# Replacing residues in a minibinder for a SnoaL-like protein

The surface this binder covers is a patch of strands, helices and loops on a SnoaL-like domain-containing protein from Frankiaceae. It mixes aromatic and aliphatic side chains with several arginines.

Target sequence: MDLADRLALGELPARYGDLIDDRNWRDLDQIFLADATFEIPGQVLDGLAEIRAFMVQARHPRTHIMTNIYVDETPDGVILRFRLVGMRPDGRISSGRYRDVVVRRPDGWRVARRVFTATPYEESA

Starting binder, 63 residues: SHDLSKFSPEERKLFDEMERIAKEEPDKFEDFLAENPDFVKKLKKEGHEDHINQLFFKYVFPP

Predicted starting complex, target first:
Amino acid sequence: MDLADRLALGELPARYGDLIDDRNWRDLDQIFLADATFEIPGQVLDGLAEIRAFMVQARHPRTHIMTNIYVDETPDGVILRFRLVGMRPDGRISSGRYRDVVVRRPDGWRVARRVFTATPYEESA
Amino acid sequence: SHDLSKFSPEERKLFDEMERIAKEEPDKFEDFLAENPDFVKKLKKEGHEDHINQLFFKYVFPP
């Protein structure tokens, strides 16, 4: 993978966050393949149409900060791992992790499969 | 999980209220959990911790 690909992959999480923060659901095809999946706890969004429908109805954080980004080349493909730090509408901060399988298309990189997992702040008691 | 057979009528009302708060008053969700610690312990004991997380990431903090 060349340097231009690594730079583009490093920007992909930030582009997603800005699209959501700007409520730009139309341009989510710049992030996701049409048949992409996005798994969150208890729910799998199957395809870009379902991803858009979720985004339209969701009460989003005011700000998505995507950070701690790693690009892993594996025998099974290219993996992005990164963290979300989100500022909630009430000012609280929450976080979690993404693991994306990404593919290269002629016009750039796209997410084929995304899994979000919790980073809970609650102590096990 | 859908199995509330081990929950009293009062506890089932708290379960319904937890779901209502997540959907309608998401900024109060964590306060509700903190105000009902014995209920939360029972949810975890009876295998409903995943449901708490599902409500949180669907309604309170969608990624």
């Amino acid at each position: 993978m060349d340097l231009a690909d690594r730079l583009a992959l490093g920007e992909l999480p930030a582009r997603y966050g800005d699209l959501i923060d700007d409520r730009n659901w139309r341009d989510l095809d710049q992030i996701f393949l049409a048949d992409a999946t996005f798994e969150i706890p208890g729910q799998v969004l199957d395809g870009l149409a379902e991803i858009r429908a979720f985004m339209v109805q969701a009460r989003h954080p005011r700000t998505h900060i995507m950070t701690n980004i790693y690009v892993d080349e594996t025998p099974d493909g290219v993996i992005l791992r990164f963290r979300l730090v989100g500022m909630r509408p009430d000012g609280r901060i929450s976080s979690g992790r993404y693991r994306d399988v990404v593919v290269r298309r002629p016009d750039g990189w796209r997410v084929a499969r995304r899994v979000f997992t919790a980073t809970p702040y609650e102590e096990s008691a | 999980s859908h199995d509330l057979s081990k929950f009293s009528p009062e506890e089932r009302k708290l379960f319904d209220e937890m779901e209502r708060i997540a959907k309608e008053e998401p900024d109060k969700f964590e306060d509700f959990l903190a105000e009902n610690p014995d209920f939360v312990k029972k949810l975890k004991k009876e295998g409903h911790e995943d449901h708490i997380n599902q409500l949180f990431f669907k309604y309170v903090f969608p990624p």

All structures and binding effects here come from a prediction model, not from experiments. Each candidate carries replacements in the binder and is compared with the baseline, the best design so far.

## Phenylalanine 56 to isoleucine, phenylalanine 61 to tyrosine

The binder's Phe56 rests on target Arg88, and its Phe61 on target Pro61, Leu84, Gly86, Arg88, Ser94 and Ser95. What happens when one shrinks and the other gains a hydroxyl?

The model finds binding far less likely. Ile56 only grazes target Tyr121, while Tyr61 leaves target Leu84 and Gly86 and hydrogen-bonds to Arg59. The hydroxyl may fit the original site poorly.

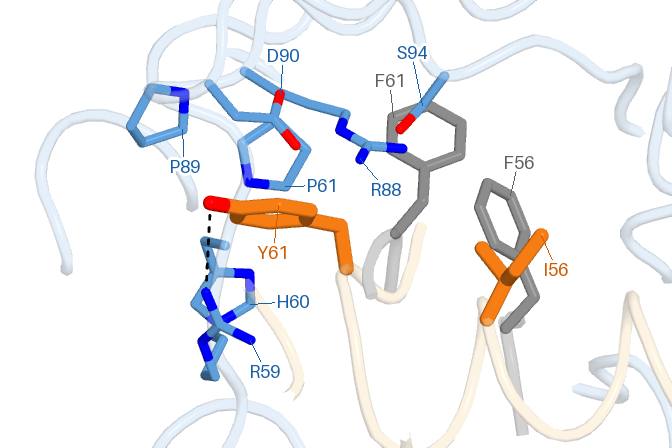
Phenylalanine 61 to tyrosine and phenylalanine 56 to isoleucine, with old side chains gray, new ones orange, and target residues including Arg59 and Arg88 blue. The close-ups each come from a single predicted structure, whose polar contacts are dashed; a bond that most other predictions lack is treated as absent in the text.

## Glutamate 30 to proline, proline 63 to alanine

Binder Glu30 forms salt bridges with target Arg88 and Arg92. The terminal Pro63 packs against target Phe38, Ile40, Tyr98 and Phe116, its backbone hydrogen-bonding to Tyr16. Can proline and alanine stand in?

This candidate is far less likely to bind, by the model, which cannot place it reliably. Proline removes a charge and may disturb the second helix, while alanine offers less nonpolar surface.

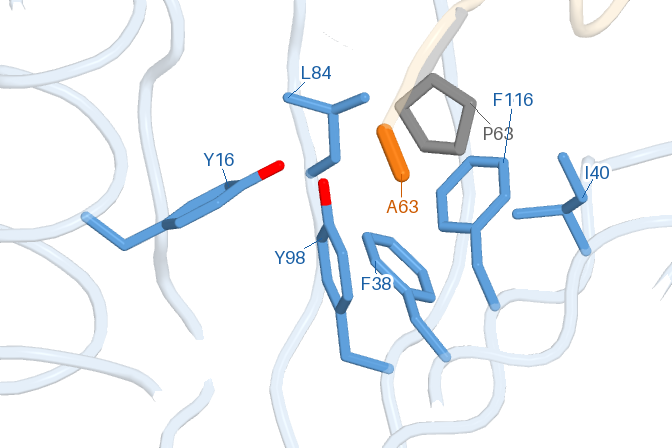
Proline 63 to alanine, with target Tyr16, Phe38, Ile40, Tyr98 and Phe116.

## Glutamine 54 to valine, proline 63 to tryptophan

Binder Gln54 lies against target Pro41 and Gly42, and Pro63 sits among the target's aromatics. Does more hydrophobic character help?

Predicted binding becomes far less likely, and no dependable arrangement emerges. Tryptophan may be too bulky, and valine is a poor helix former.

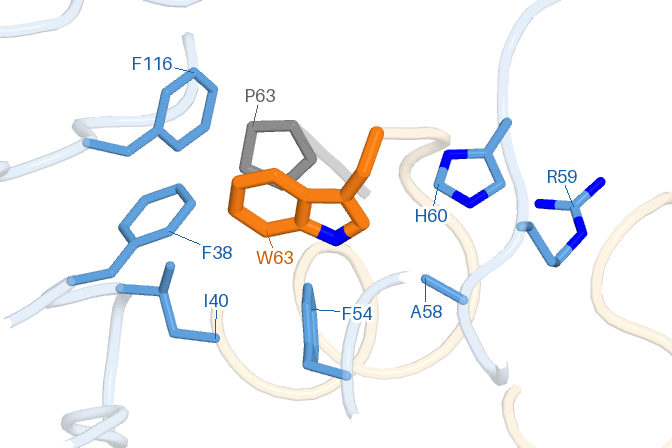
Proline 63 to tryptophan, with target Phe38, Ile40, Phe54 and Phe116.

## Glutamate 30 to tyrosine, proline 63 to valine

What if tyrosine takes Glu30's place by the target's arginines, and valine, close to proline in size, takes Pro63's among its aromatics?

By the model, the chance of binding falls sharply, leaving the complex uncertain. Tyrosine cannot form salt bridges, and valine lacks proline's backbone constraint; either could matter.

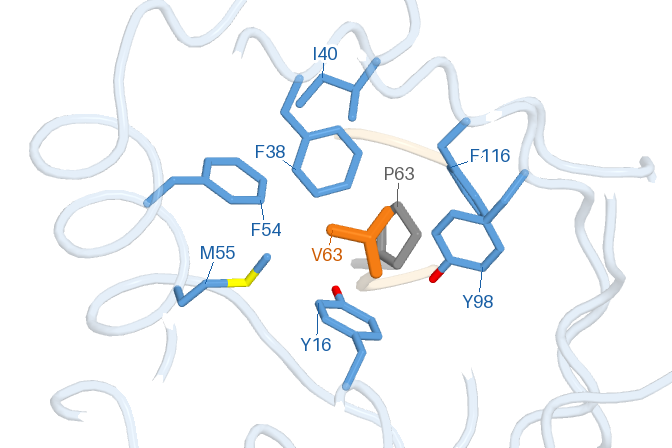
Proline 63 to valine, with target Tyr16, Phe38, Ile40 and Phe116.

## Glutamine 54 to tyrosine, phenylalanine 56 to leucine

In the binder's fourth helix, Gln54 touches target Pro41 and Gly42, and Phe56 touches target Arg88. Can the helix gain one ring and give up another?

The model rates this candidate far less likely to bind and settles on no clear placement. There are no trustworthy contacts to explain why.

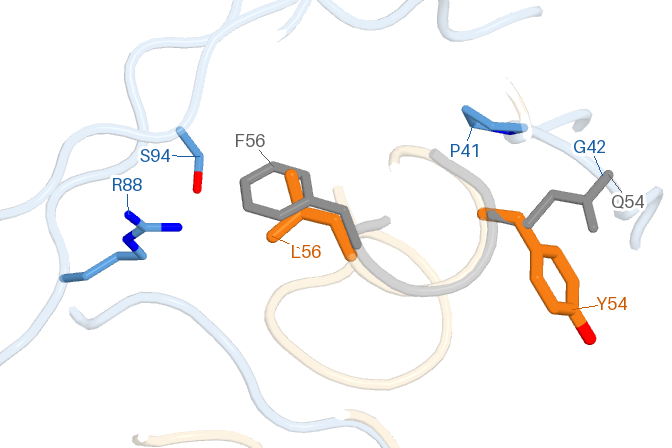
Glutamine 54 to tyrosine and phenylalanine 56 to leucine, with target Pro41, Gly42 and Arg88.

## Glutamine 54 to asparagine, proline 62 to leucine

Binder Gln54 meets target Pro41 and Gly42, while Pro62, in the tail, touches target Phe54, Ala58 and Arg59. How do a shorter amide and a larger hydrophobe fare?

Binding is far less likely, according to the model. Yet Asn54 adds a hydrogen bond to target Gly42, and Leu62 reaches target Ile20 and Met55, its backbone bonding to His64. These contacts do not explain the decline.

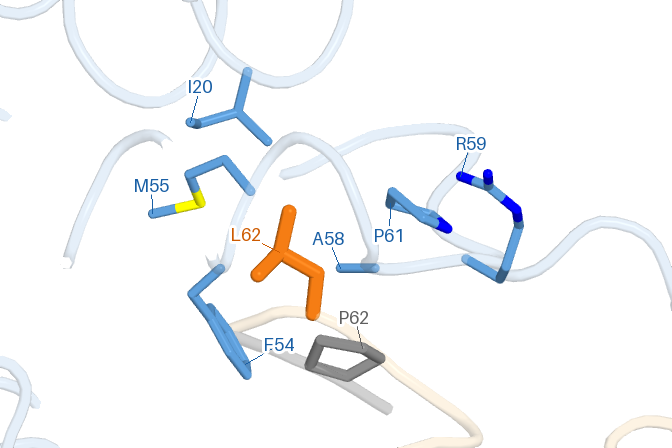
Proline 62 to leucine, with target Ile20, Phe54, Met55 and Ala58.

## Lysine 44 to arginine, phenylalanine 61 to methionine

The binder's Lys44, in its third helix, only brushes target Glu123; its Phe61 lies over target Leu84 and Gly86. Do arginine and methionine serve better?

The model makes this candidate less likely to bind. Arg44 gains a salt bridge with target Glu122, and Met61 keeps most of the ring's neighbours. A flexible chain may fill this site less well than a flat ring.

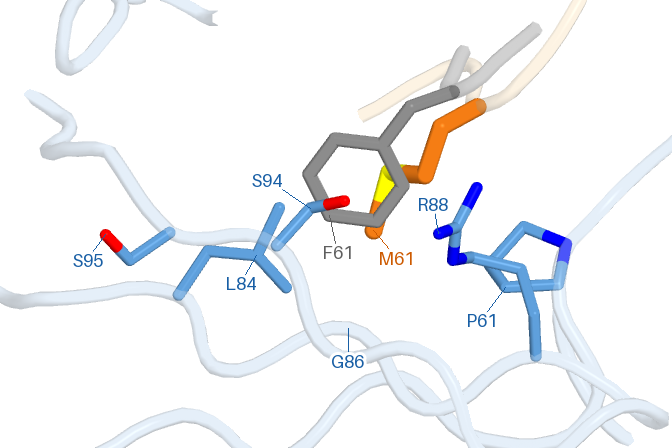
Phenylalanine 61 to methionine, with target Pro61, Leu84, Gly86 and Arg88.

## Tyrosine 59 to phenylalanine, phenylalanine 61 to methionine

Binder Tyr59 makes only glancing contact with target Arg59. What if it loses its hydroxyl while methionine again replaces Phe61 over target Leu84?

Binding is again less likely in the prediction. Phe59 stays marginal, and Met61 lacks the ring's contacts with target Ser94 and Ser95. The shared methionine is the likelier cause, though it is never tested alone.

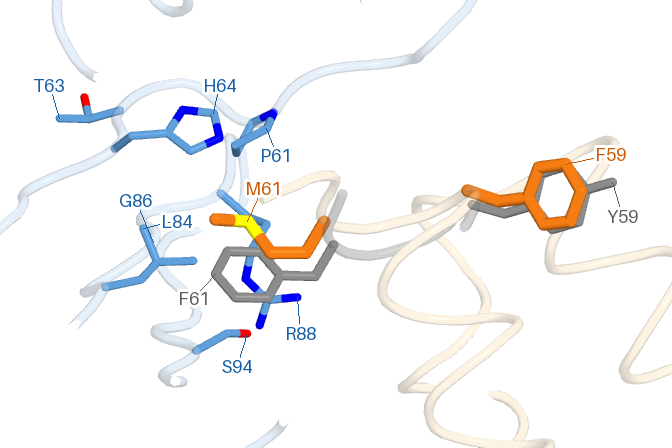
Phenylalanine 61 to methionine and tyrosine 59 to phenylalanine, with target Pro61, Leu84, Gly86 and Ser94.

## Glutamate 30 to leucine, glutamine 54 to methionine

Can nonpolar side chains replace binder Glu30, paired with target Arg88 and Arg92, and Gln54, beside target Pro41 and Gly42?

The modelled likelihood of binding drops. Leu30 packs on target Tyr121 instead, and Met54 scarcely touches the target. The new packing probably fails to repay the lost salt bridges.

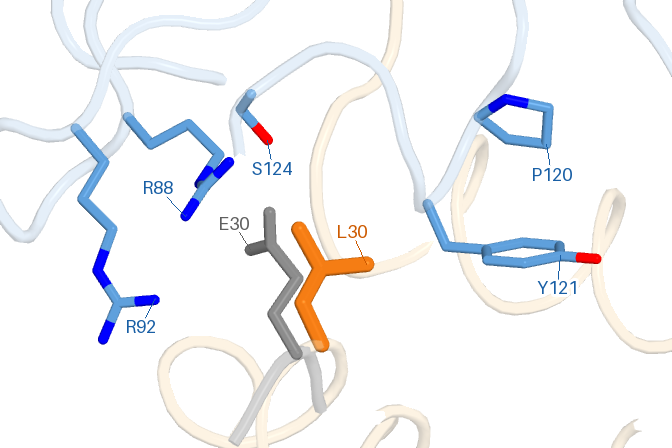
Glutamate 30 to leucine, with target Arg88, Arg92 and Tyr121.

## Glutamate 30 to aspartate, proline 63 to lysine

Here binder Glu30, facing the target's arginines, shortens but stays acidic, while Pro63, against target Ile40 and Phe116, turns basic. Does the interface accommodate them?

The model judges binding far less likely and finds no convincing complex. Burying lysine among nonpolar residues would be costly, and aspartate may lack reach.

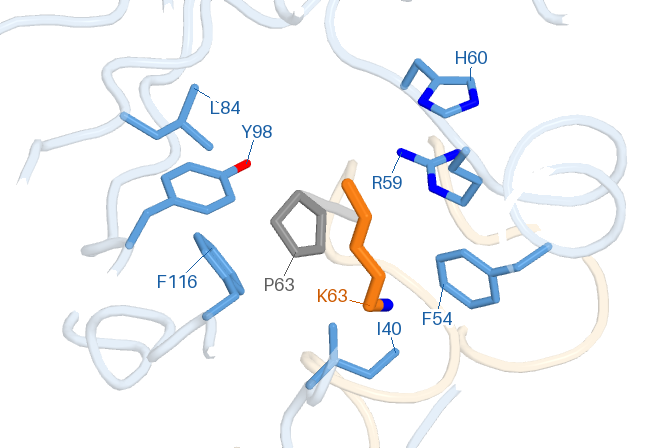
Proline 63 to lysine, with target Ile40, Tyr98 and Phe116.

## Aspartate 27 to arginine, glutamate 30 to glutamine

Binder Asp27 pairs with target Arg59 but also sits near the like-charged Asp90; Glu30 pairs with target Arg88 and Arg92. Is reversing one charge and neutralizing the other worthwhile?

This candidate is far less likely to bind, by the model, and its position is unresolved. Losing acids that complement the target's arginines plausibly outweighs any relief near Asp90.

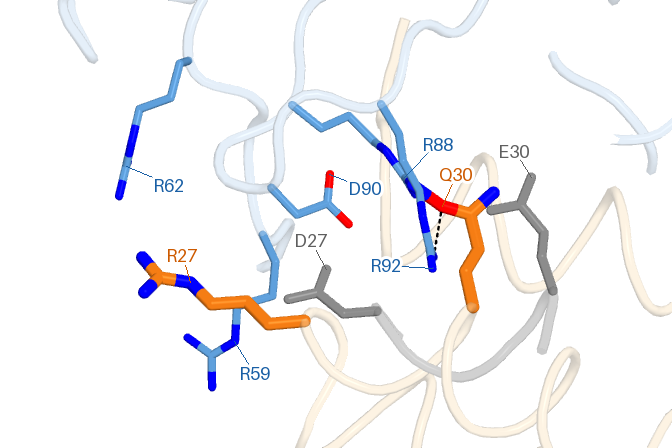
Glutamate 30 to glutamine and aspartate 27 to arginine, with target Arg59, Arg88, Asp90 and Arg92.

## Aspartate 27 to proline, phenylalanine 57 to arginine

Binder Asp27 bridges to target Arg59, and Phe57 packs against target Pro41, Phe116 and Ala118. What do proline and arginine do here?

They make predicted binding far less likely, with no reliable docking. Proline forfeits the salt bridge, and arginine probably suits that nonpolar patch badly.

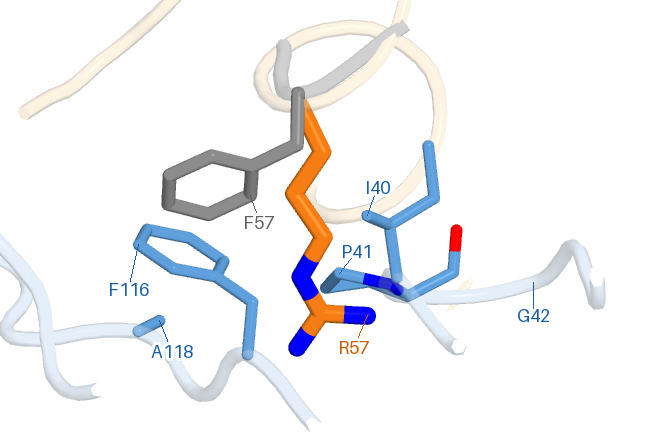
Phenylalanine 57 to arginine, laid onto the baseline's pose, with target Pro41, Phe116 and Ala118.

## Phenylalanine 61 to tryptophan, proline 63 to asparagine

The binder's tail sets Phe61 against target Leu84 and Pro63 against target Tyr98 and Phe116. Will it take a larger ring and a polar end?

Binding looks far less likely to the model, which leaves the arrangement in doubt. Tryptophan may crowd its site, and asparagine offers little hydrophobic packing.

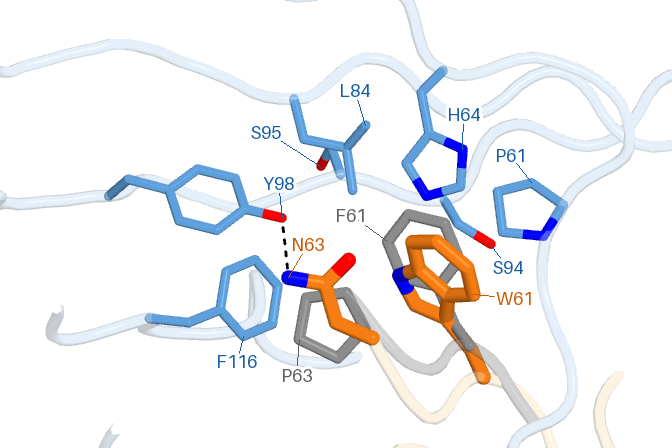
Proline 63 to asparagine and phenylalanine 61 to tryptophan, with target Leu84, Tyr98 and Phe116.

## Glutamine 54 to tyrosine, proline 62 to methionine

Binder Gln54 touches target Pro41 and Gly42, and Pro62 touches target Phe54, Ala58 and Arg59. Is there room for larger side chains at both?

By the model, this candidate is more likely to bind, and it becomes the baseline. Tyr54 packs on target Gln43. Met62 spreads across target Phe38, Ile40, Phe54, Met55, Ala58 and His60, with a backbone hydrogen bond to Arg59. Binder Lys58 also engages target Phe54 and Gln57. Methionine's flexible chain plausibly fills a hydrophobic hollow, though the replacements are not separated.

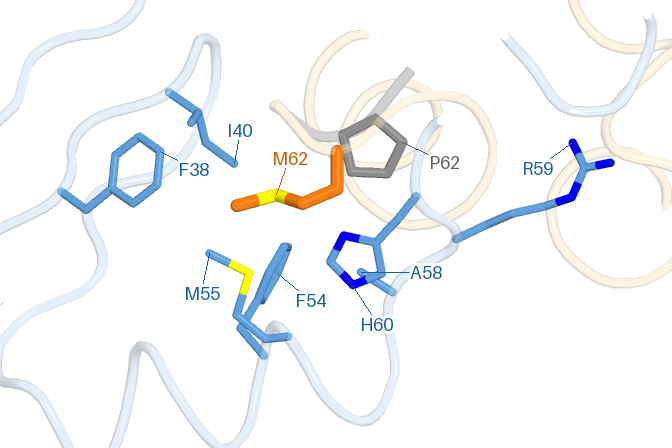
Proline 62 to methionine, with target Phe38, Ile40, Phe54, Met55 and Ala58.

## Aspartate 27 to glutamate, methionine 62 to isoleucine

In the new baseline, binder Asp27 still pairs with target Arg59, and Met62 reaches target Phe38 and Ile40. Are chemically similar residues interchangeable here?

The model's answer is that binding is far less likely. Glu27 loses the salt bridge. Ile62 keeps target Met55 and Ala58 but misses Phe38 and Ile40, and its backbone bonds to His64, as leucine's did. Branched chains may seat the tail differently.

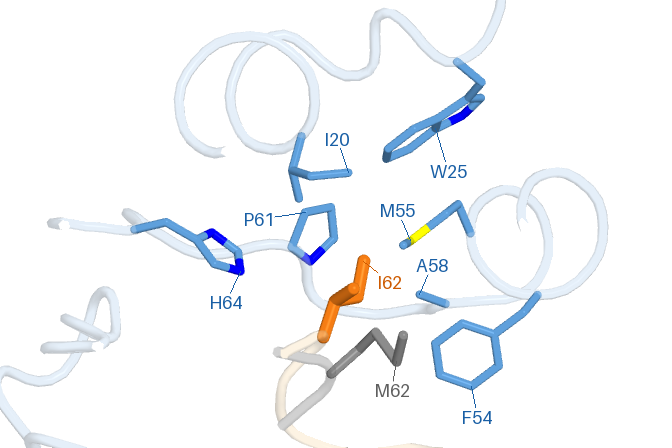
Methionine 62 to isoleucine, with target Phe54, Met55, Ala58 and His64.

## Phenylalanine 57 to tryptophan, lysine 58 to methionine

Binder Phe57 rests on target Pro41 and Ala118, while Lys58 packs on target Phe54 and hydrogen-bonds to Gln57. Does extra nonpolar surface pay?

The predicted chance of binding falls steeply, and no placement is credible. Tryptophan may be oversized, and methionine lacks lysine's hydrogen-bonding amine.

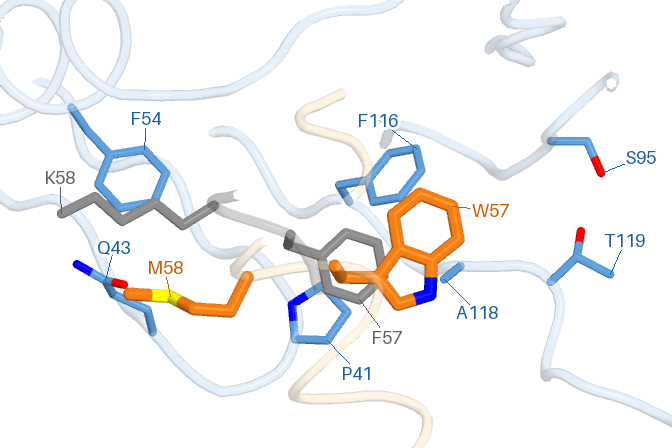
Phenylalanine 57 to tryptophan and lysine 58 to methionine, with target Pro41, Phe54 and Ala118.

## Histidine 2 to phenylalanine, tyrosine 54 to glutamine

Binder His2 has no lasting contact with the target, and Tyr54 leans on target Gln43. What comes of changing the first and restoring the original residue at the second?

The model finds this candidate more likely to bind, so both replacements enter the baseline, alongside Met62. Phe2 makes no stable target contact either, while Gln54 packs on target Gly42 and hydrogen-bonds to its backbone. That bond may help, but an indirect effect of Phe2 cannot be excluded.

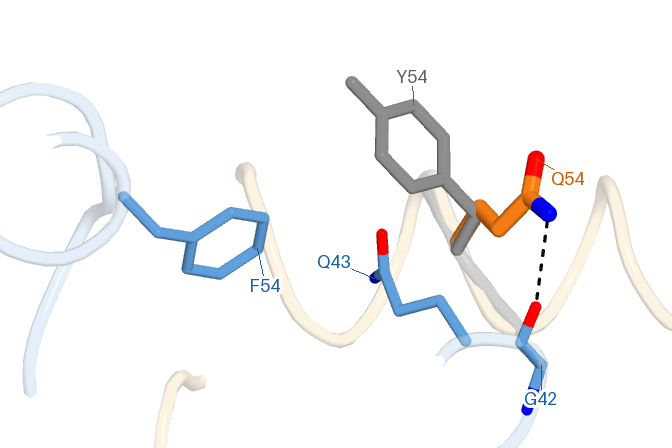
Tyrosine 54 to glutamine, with target Gly42, Gln43 and Phe54.

## Aspartate 31 to glutamate, phenylalanine 56 to leucine

Binder Asp31 forms a salt bridge with target Arg92, and Phe56 now only skims target Arg88. Do such modest replacements matter?

Together they leave the binder far less likely to bind in the model. Glu31 hardly reaches target Arg92, and Leu56 has no consistent target contact. The bridge may depend on side-chain length, and Phe56 may support the binder's own fold.

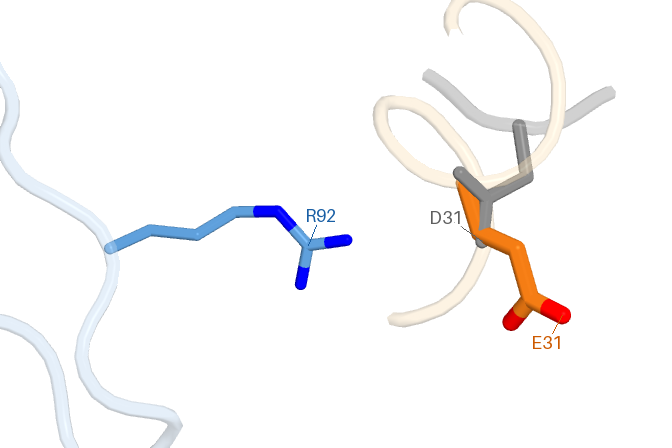
Aspartate 31 to glutamate, with target Arg92.

## Glutamine 54 to arginine, proline 63 to asparagine

Binder Gln54 hydrogen-bonds to target Gly42, and Pro63 packs on target Ile40, Tyr98 and Phe116. Can other polar residues fill these roles?

Binding becomes far less likely, by the model, and the binder shifts. Arg54 loses steady contact, while Asn63 trades proline's packing for backbone bonds to target Arg59 and His64. The tail appears to lose its anchor.

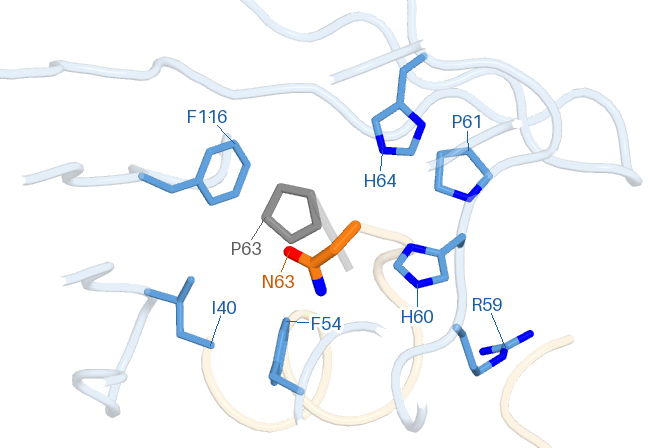
Proline 63 to asparagine, with target Ile40, Arg59, His64 and Phe116.

## The resulting design and what this target wants

The best design carries histidine 2 to phenylalanine and proline 62 to methionine. By the model, it is far more likely to bind than the starting binder, and its interface is confidently predicted.

Final binder: SFDLSKFSPEERKLFDEMERIAKEEPDKFEDFLAENPDFVKKLKKEGHEDHINQLFFKYVFMP

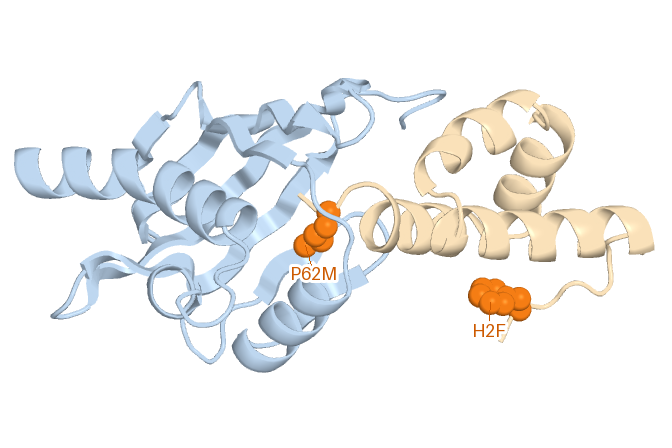
The whole final complex, with the target pale blue, the binder pale orange, and side chains that differ from the start as orange spheres.

Replacements always come in pairs here, so preferences at single positions are inferences. The predictions favor a hydrophobic binder tail: phenylalanine at 61 over target Leu84 and Gly86, unbranched methionine at 62 reaching target Phe38, Ile40 and Phe54, and proline at 63 against target Tyr98 and Phe116.

They also favor acids on the binder's second helix, with Asp27 facing target Arg59, Glu30 facing target Arg88 and Arg92, and Asp31 facing target Arg92. On the fourth helix, they favor Gln54 by target Gly42, Phe57 on target Pro41 and Lys58 by target Gln57, with Phe56 retained.

The predictions argue against replacing binder Pro63, enlarging the rings at 57 and 61, putting branched chains at 62, and removing or resizing those acids.